# A minibinder against a bacterial peptidase M15C domain

A tyrosine on a β-strand of this bacterial peptidase M15C domain-containing protein sits where two parts of an 88-residue minibinder meet. The binder's N-terminal strand pairs with its backbone, while the binder's fourth helix rests against it. All structures and binding outcomes here are computed predictions, and none comes from an assay.

Target sequence: MIKLEHVPEGLHDIMKYYGSPGSLDDKGRAHIDRKWYKENIAYFELPFTLQQSWDQRIIKGFIAHNKVGLSMVDALEEIKEYGGLGFLKRYNLDQWGGVFNPRWKKGTTEPSTHMFGIAIDYCPELGPYGEESRMPCFIVEAFERRGFINLWMHDGMHNQAAKGY

Starting binder: MKYVKMKDLTDEQFQAIQLALQVAFEPDSDDDREQIIIAAHNYLKEHFGADISLEDFFNFFSSGSDDDDDDSHGSNTIDYVAEFVLEK

This is the structural model for those sequences.
Amino acid sequence: MIKLEHVPEGLHDIMKYYGSPGSLDDKGRAHIDRKWYKENIAYFELPFTLQQSWDQRIIKGFIAHNKVGLSMVDALEEIKEYGGLGFLKRYNLDQWGGVFNPRWKKGTTEPSTHMFGIAIDYCPELGPYGEESRMPCFIVEAFERRGFINLWMHDGMHNQAAKGY
Amino acid sequence: MKYVKMKDLTDEQFQAIQLALQVAFEPDSDDDREQIIIAAHNYLKEHFGADISLEDFFNFFSSGSDDDDDDSHGSNTIDYVAEFVLEK
Repeated sequence: MIKLEHVPEGLHDIMKYYGSPGSLDDKGRAHIDRKWYKENIAYFELPFTLQQSWDQRIIKGFIAHNKVGLSMVDALEEIKEYGGLGFLKRYNLDQWGGVFNPRWKKGTTEPSTHMFGIAIDYCPELGPYGEESRMPCFIVEAFERRGFINLWMHDGMHNQAAKGY
Repeated sequence: MKYVKMKDLTDEQFQAIQLALQVAFEPDSDDDREQIIIAAHNYLKEHFGADISLEDFFNFFSSGSDDDDDDSHGSNTIDYVAEFVLEK
């Protein structure tokens, strides 16, 4: 099991631990700090193929912060082993929402944890923003066992390597 | 290998990633974005032997550039570009 080594609390400690990814302007356009990106980001192979929830395009890997990406992969391996790949595909439990995505948190002027590459959205239709989560327990537990925080109250798809944020 | 750090990429691989970042998150206008997409496509063809059509390459960025209010539909185009350059 590959657990997160540390889970910072609040934006200040998030930026201290993961670094500063860059800036967003008032229109939500990003400027990504290339030095930060090169030093802190990696590409990770998925343990099984996933489908993007909005277009069903198959992906085989993803971009994430190098401090958390292996813990994400390890959680996904546990999810696959719960019932096997055939089980996941039959019940649409292989749906991908994304990890690295520079943007504001909805309704705020604070950067999303996705901008740091430290949050993973899984099965978006089972935990849509602003709705009660229908995420199966074995999925949430796979992330939580590794130290991720699930936003079950209002964004049940979202699992992040940060708390109080 | 299960993962590759950005700092361990060749200059050619990282340049492809930089172009994808510019397309996905940093254009000032639709015209600017179109020119960067064309440059990225040419770069992938010249340096990595991509045979994807320009039209199909544009479609990656169109599906990832929706303006919906969902927080789950961010662009994953960089994931595709990274996958492509690391397979070569």

Each design mutates the parent sequence, meaning the best binder so far, and is compared with it. Mutations are always in the binder, and target residues are labelled as such.

## The long acidic loop

By the model's reckoning, the M1→L/D67→H/D71→G/L86→I variant is a stronger binder than the starting sequence. In the long loop, G71 gives up most of the aspartate's contact with target R103 but also removes a negative charge near target D155, which may relieve repulsion. H67 newly reaches target G28, I86 still rests on target Y43, and L1 makes no lasting contact. No single mutation can be credited, and all four pass into the new parent sequence.

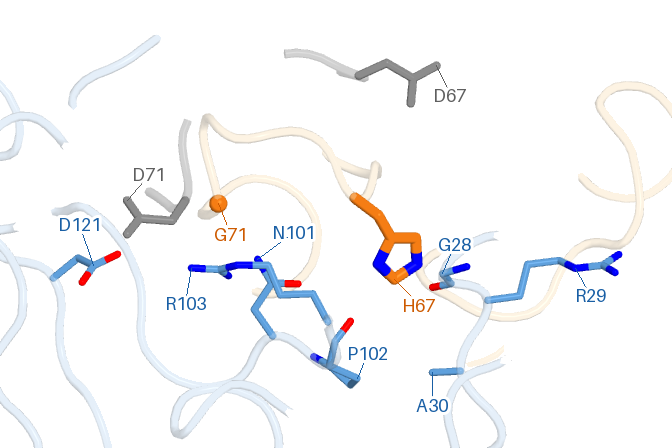
D71→G and D67→H near target G28, R29 and R103, with old side chains gray, new ones orange and target residues blue. Only one of the repeated predictions is pictured each time, with dashes for its possible hydrogen bonds; the text counts only contacts that most of the models share.

## Helix 1 and the loop that follows

In the F14→Y/Q18→K/F25→M/E26→D variant, predicted recognition of the target is far poorer, and the model finds no reliable placement. In the parent, F14 lies against target Y37 and K38, and F25 against target F100, N101 and P102. Q18 hydrogen-bonds to target R34, and E26 forms a salt bridge with it. A lysine beside that arginine could be repelled, but without a trustworthy structure the cause stays open.

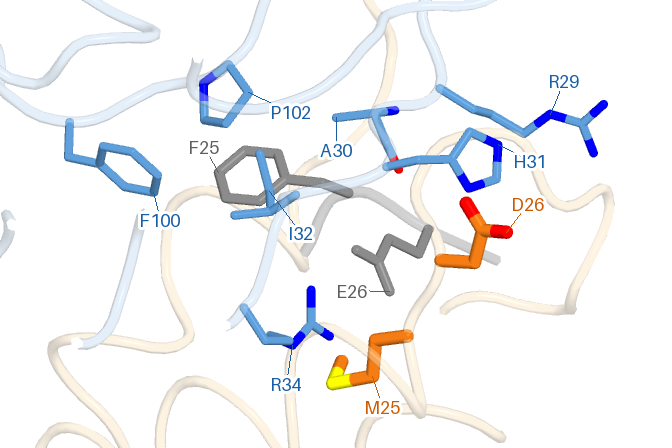
F25→M and E26→D, with the variant laid onto the parent's pose, near target R34, F100 and P102.

Y3→S/F25→I/E26→L/H73→Y makes little difference to predicted binding. I25 keeps contact with target P102 but loses F100, N101 and the backbone bond to A30. L26 trades the salt bridge for packing against target R29. S3 retains only target F44, while Y73 settles against target W54. New nonpolar contacts may offset the losses, and the salt bridge appears dispensable in this combination.

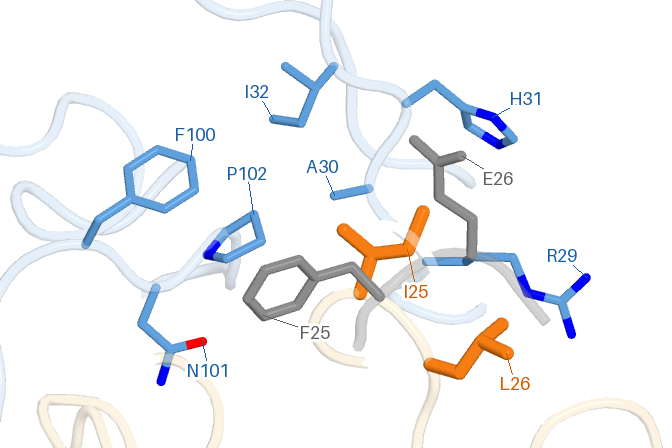
F25→I and E26→L beside target R29, A30, F100 and P102.

L1→R/I17→V/L21→M/E26→K is likely a setback. M21 keeps target Y37 and gains I32, but leaves R34 and F100. K26 rests on target H31 and puts a positive charge where glutamate paired with target R34. V17 still meets target Y37, and R1 only grazes target E45. Binder Q18 also loses target R34, so a looser grip on that arginine is a plausible cause.

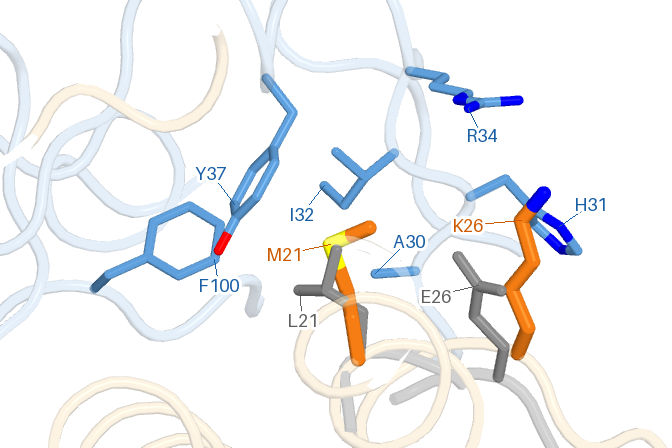
L21→M and E26→K among target H31, I32, R34 and Y37.

## The N-terminal strand and its flanks

The model rates Y3→M/M6→F/H73→Y/Y80→V about level with the parent sequence. F6 keeps the backbone bond to target I41 and fills much the same site, exchanging target Y43 for I63, so a larger hydrophobic group seems to fit. M3 covers target F44 and L70 as the tyrosine did, and adds A42. Y73 has no stable partner, and V80 abandons target Q52, I58 and I59 without an evident net cost.

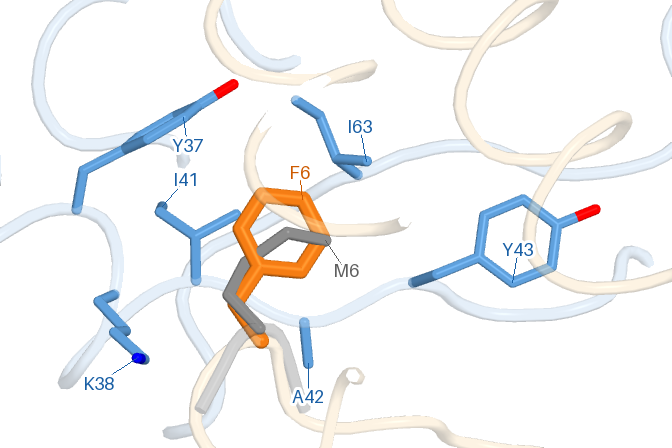
M6→F among target Y37, K38, I41, Y43 and I63.

In the K5→M/F60→R/D69→R/E87→K variant, modelled recognition of the target is intact. At the end of helix 4, K87 gives up a hydrogen bond to target Y43 but turns a like-charge pairing with target E45 into a salt bridge. R60, in helix 3, brings a positive charge close to target R57, so the two charge effects may cancel. M5 reaches target N66, and position 69 stays free.

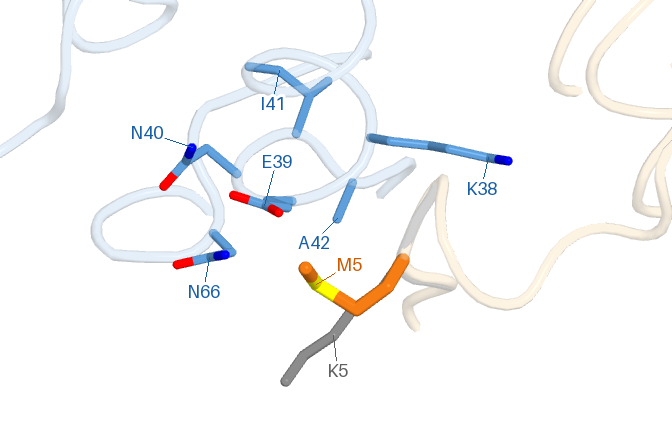
K5→M near target I41, A42 and N66.

K2→L/Q22→E/E26→D/F60→L leaves predicted binding about the same. L2 keeps its backbone pairing with target E45 and adds further hydrogen bonding and packing there. D26, shorter than glutamate, bonds to target H31 instead of I32 and R34. L60 no longer reaches target R57, and E22 has no lasting partner. Gains at the N-terminus may balance these losses.

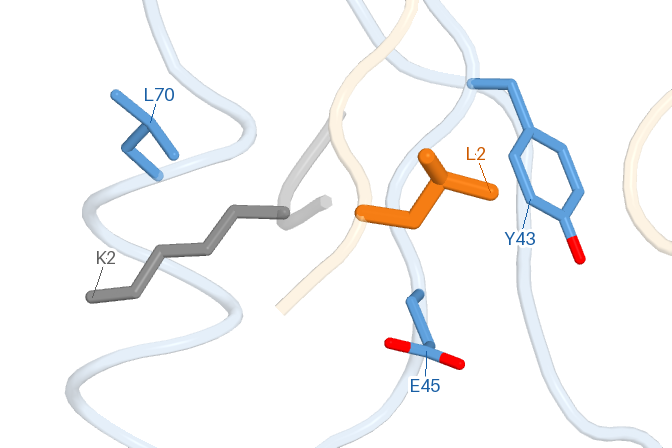
K2→L beside target Y43, E45 and L70.

Y3→M/K5→V/E26→L/S63→E is likely a step backward. M3 spreads over target A42, F44, N66 and L70, and V5 remains peripheral. L26 again exchanges the salt bridge for target R29, while E63 loses the serine's light touch on target W54, D55 and R57. Binder L21 slips off target R34, and binder F25 off target F100. M3 and L26 each appear in designs that hold level, so the combination may be responsible.

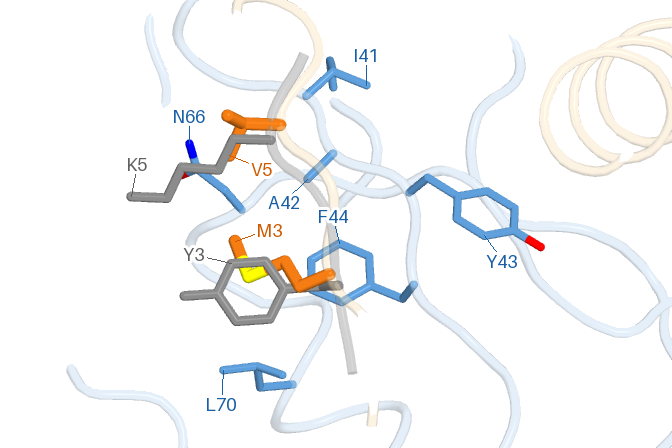
Y3→M and K5→V near target A42, F44, N66 and L70.

## Helix 4 and the surrounding contacts

By the model's reckoning, the H67→F/S72→G/N76→Y/A82→I variant is as good a binder as the parent sequence. F67 moves from target G28 to a largely nonpolar patch of target W54, P124 and M157. Y76 shifts from target W54 to Q52 and R57, I82 adds target I63 to its contact with Y43, and G72 brushes target N101. Binder L21 and I78 both lose target F100, so packing seems redistributed rather than improved.

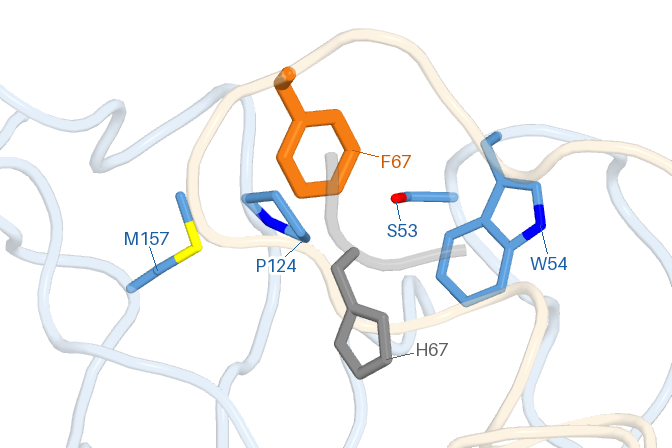
H67→F, with the parent laid onto the new pose, near target W54, P124 and M157.

In the L21→Y/Q22→R/E26→Q/D69→L variant, computed recognition of the target is poorer. Y21 hydrogen-bonds to the backbone of target A30 and I32, but gives up the leucine's packing on target R34, Y37 and F100. Neutral Q26 loses the salt bridge, R22 finds no partner, and L69 meets target K106. Binder I17 and Q18 also lose their contacts, suggesting that the new bonds do not repay the disturbance to helix 1.

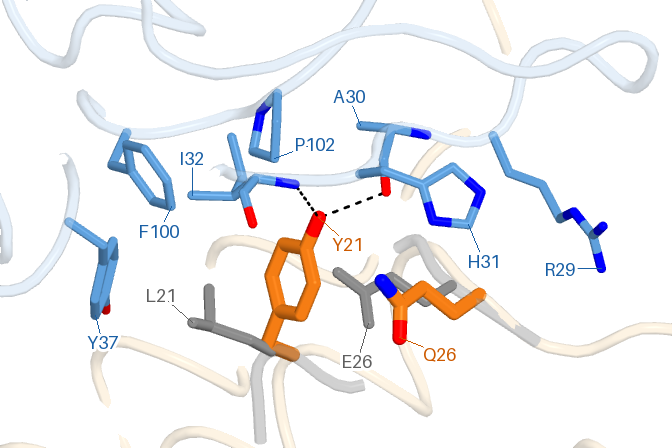
L21→Y and E26→Q near target A30, I32, Y37 and F100.

L1→K/M6→V/D70→L/E87→I makes predicted binding weaker. V6 keeps the backbone bond to target I41 but no longer reaches A42 or Y43. Since phenylalanine is tolerated here, valine may be too small for the site. I87 replaces the hydrogen bond to target Y43 with packing on Y43 and E45, and K1 and L70 make little or no contact.

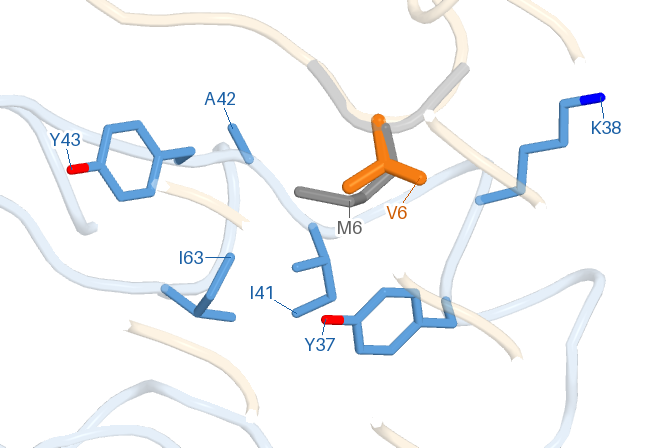
M6→V among target Y37, I41, A42 and Y43.

D69→H/S72→Q/S75→N/E83→Q is likely a wash. Q83 keeps the glutamate's packing on target Y43 and K60 and adds a bond to the latter's backbone, so a negative charge seems unnecessary here. In the long loop, Q72 reaches target W54, N75 meets target N101, and H69 skims target K106 and Y129, with no clear net benefit.

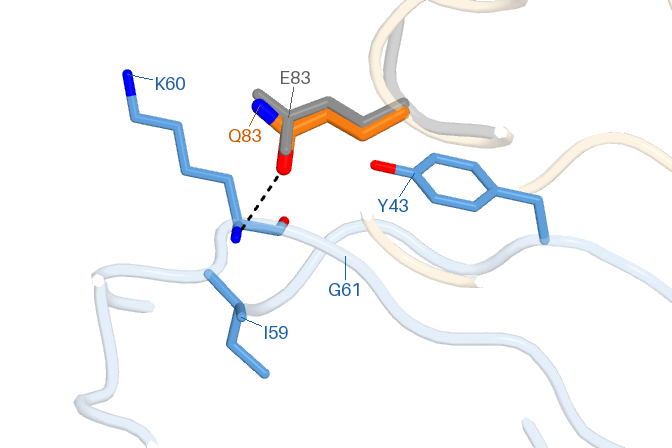
E83→Q beside target Y43 and K60.

The model expects E26→D/G71→P/H73→Y/D79→Y to bind more weakly than the parent sequence. In helix 4, D79 packs against target F62 and hydrogen-bonds to the backbone of target I63, whereas Y79 merely grazes target G61. D26 loses the salt bridge, and P71 and Y73 have no steady partners. Because D26 and Y73 are tolerated in other designs, suspicion falls on the lost bond at 79 or the rigid proline at 71.

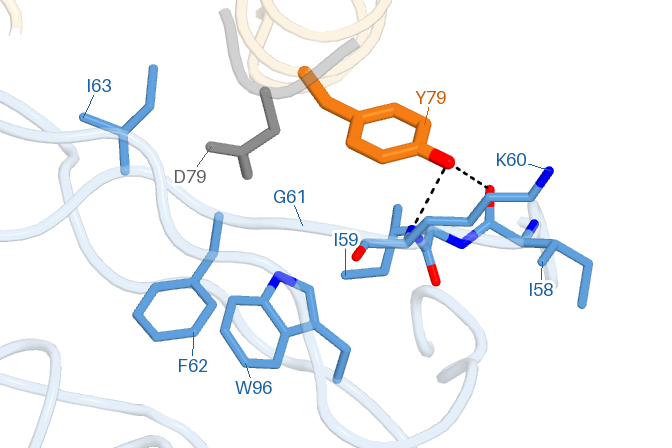
D79→Y beside target G61, F62 and I63.

## The helices and strand together

In the L21→P/Q22→A/D70→T/E83→F variant, predicted recognition is far poorer, with no dependable bound structure. Proline lacks the backbone NH that a helix needs, so P21 could distort helix 1 as well as remove the leucine's packing on target R34, Y37 and F100. F83 also changes a side chain that rests on target Y43 and K60. Positions 22 and 70 have little contact to lose.

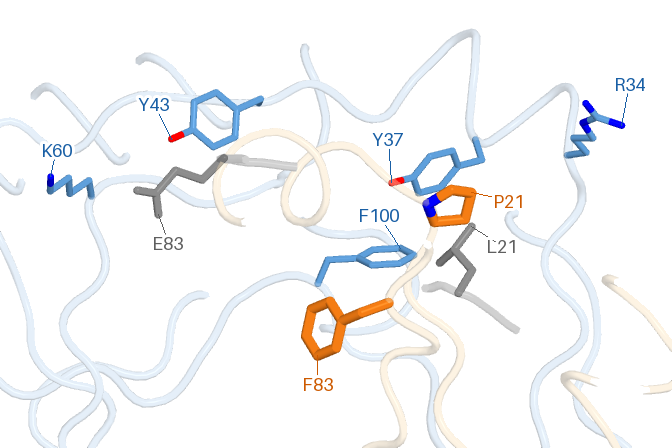
L21→P and E83→F with target R34, Y37, Y43, K60 and F100.

K5→E/D70→S/S72→R/I86→Q makes modelled binding much weaker. E5 packs on target A42, R72 reaches target W54, S70 stays free, and Q86 still meets target Y43, though with a polar side chain. Elsewhere, binder Q18 loses its bond to target R34, and binder L21 and Y80 lose target F100 and Q52, respectively. Similar losses occur in designs that hold level, so the contacts do not explain the size of the drop.

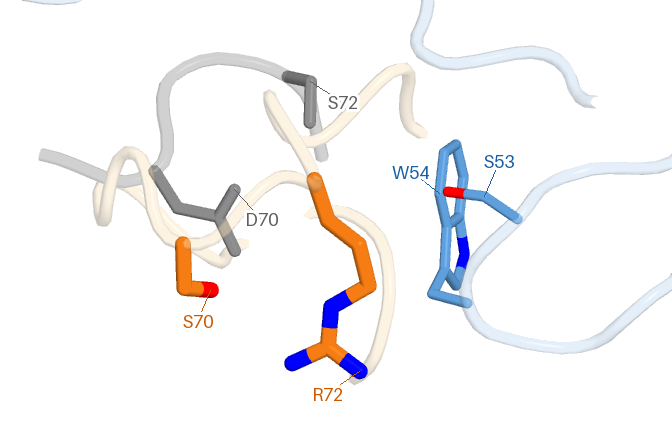
S72→R and D70→S, with the parent laid onto the new pose, near target S53 and W54.

Y3→V/I17→Q/Q18→V/D28→E is likely an improvement. Q17 replaces packing on target Y37 with a hydrogen bond, while V18 keeps packing on target R34 without one. V3, a residue well suited to strands, retains only target F44, and E28 keeps the backbone bond to target R29 but not the salt bridge. Binder L1 and K2 gain contacts with target P47 and E45, respectively, so a better-seated N-terminus may contribute, though no mutation is isolated. All four are kept.

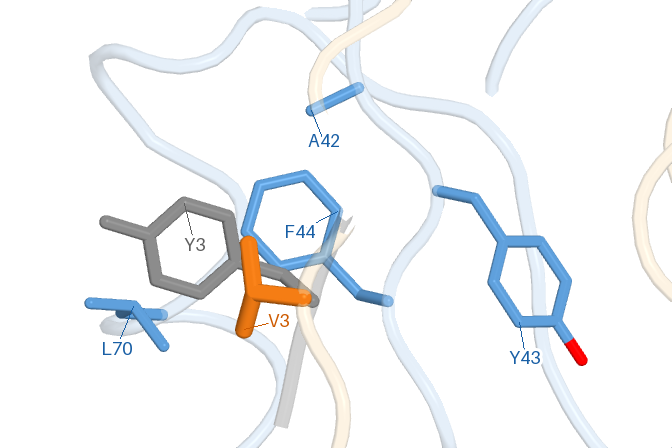
Y3→V near target A42, F44 and L70.

## What the target wants

The best design overall carries M1→L/Y3→V/I17→Q/Q18→V/D28→E/D67→H/D71→G/L86→I. It is predicted to bind better than the starting sequence, with a confidently modelled interface.

Best design: LKVVKMKDLTDEQFQAQVLALQVAFEPESDDDREQIIIAAHNYLKEHFGADISLEDFFNFFSSGSDHDDDGSHGSNTIDYVAEFVIEK

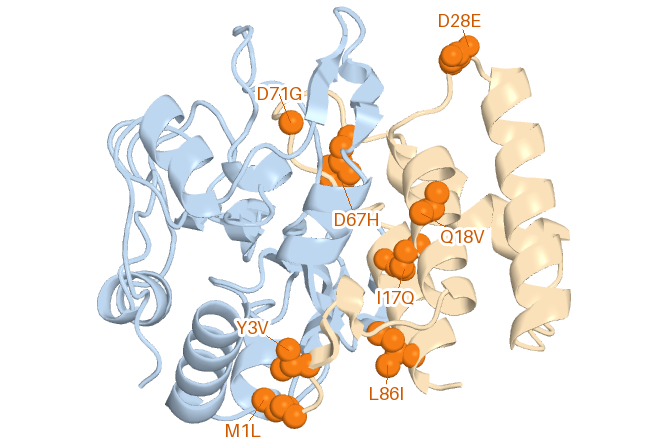
The whole final complex, with the target pale blue, the binder pale orange and side chains that differ from the start as orange spheres.

The predictions favor backbone pairing of binder positions 2, 4, 6 and 7 with target E45, Y43, I41 and K38, respectively. Position 6 suits a sizeable hydrophobic side chain such as methionine or phenylalanine, while valine is enough at 3.

Along helix 1 and just beyond it, they favor F14, L21 and F25 covering target Y37 and the F100–P102 loop, with a hydrogen-bonding residue at 17 and valine at 18. Glutamate at 26, paired with target R34, remains the preferred choice: some designs hold level without it, but none improves.

In helix 4, the predictions favor keeping D79 bonded to the backbone of target I63, with nonpolar residues at 82 and 86 and glutamate or glutamine at 83 against target Y43. The long loop may benefit from less negative charge near target D155, but extra contacts with target W54 bring no evident gain.

The changes to avoid are replacing L21, especially with proline, shrinking M6, and putting tyrosine at 79 or lysine near target R34. Each is seen only alongside other mutations, so these cautions remain inferences from the predictions.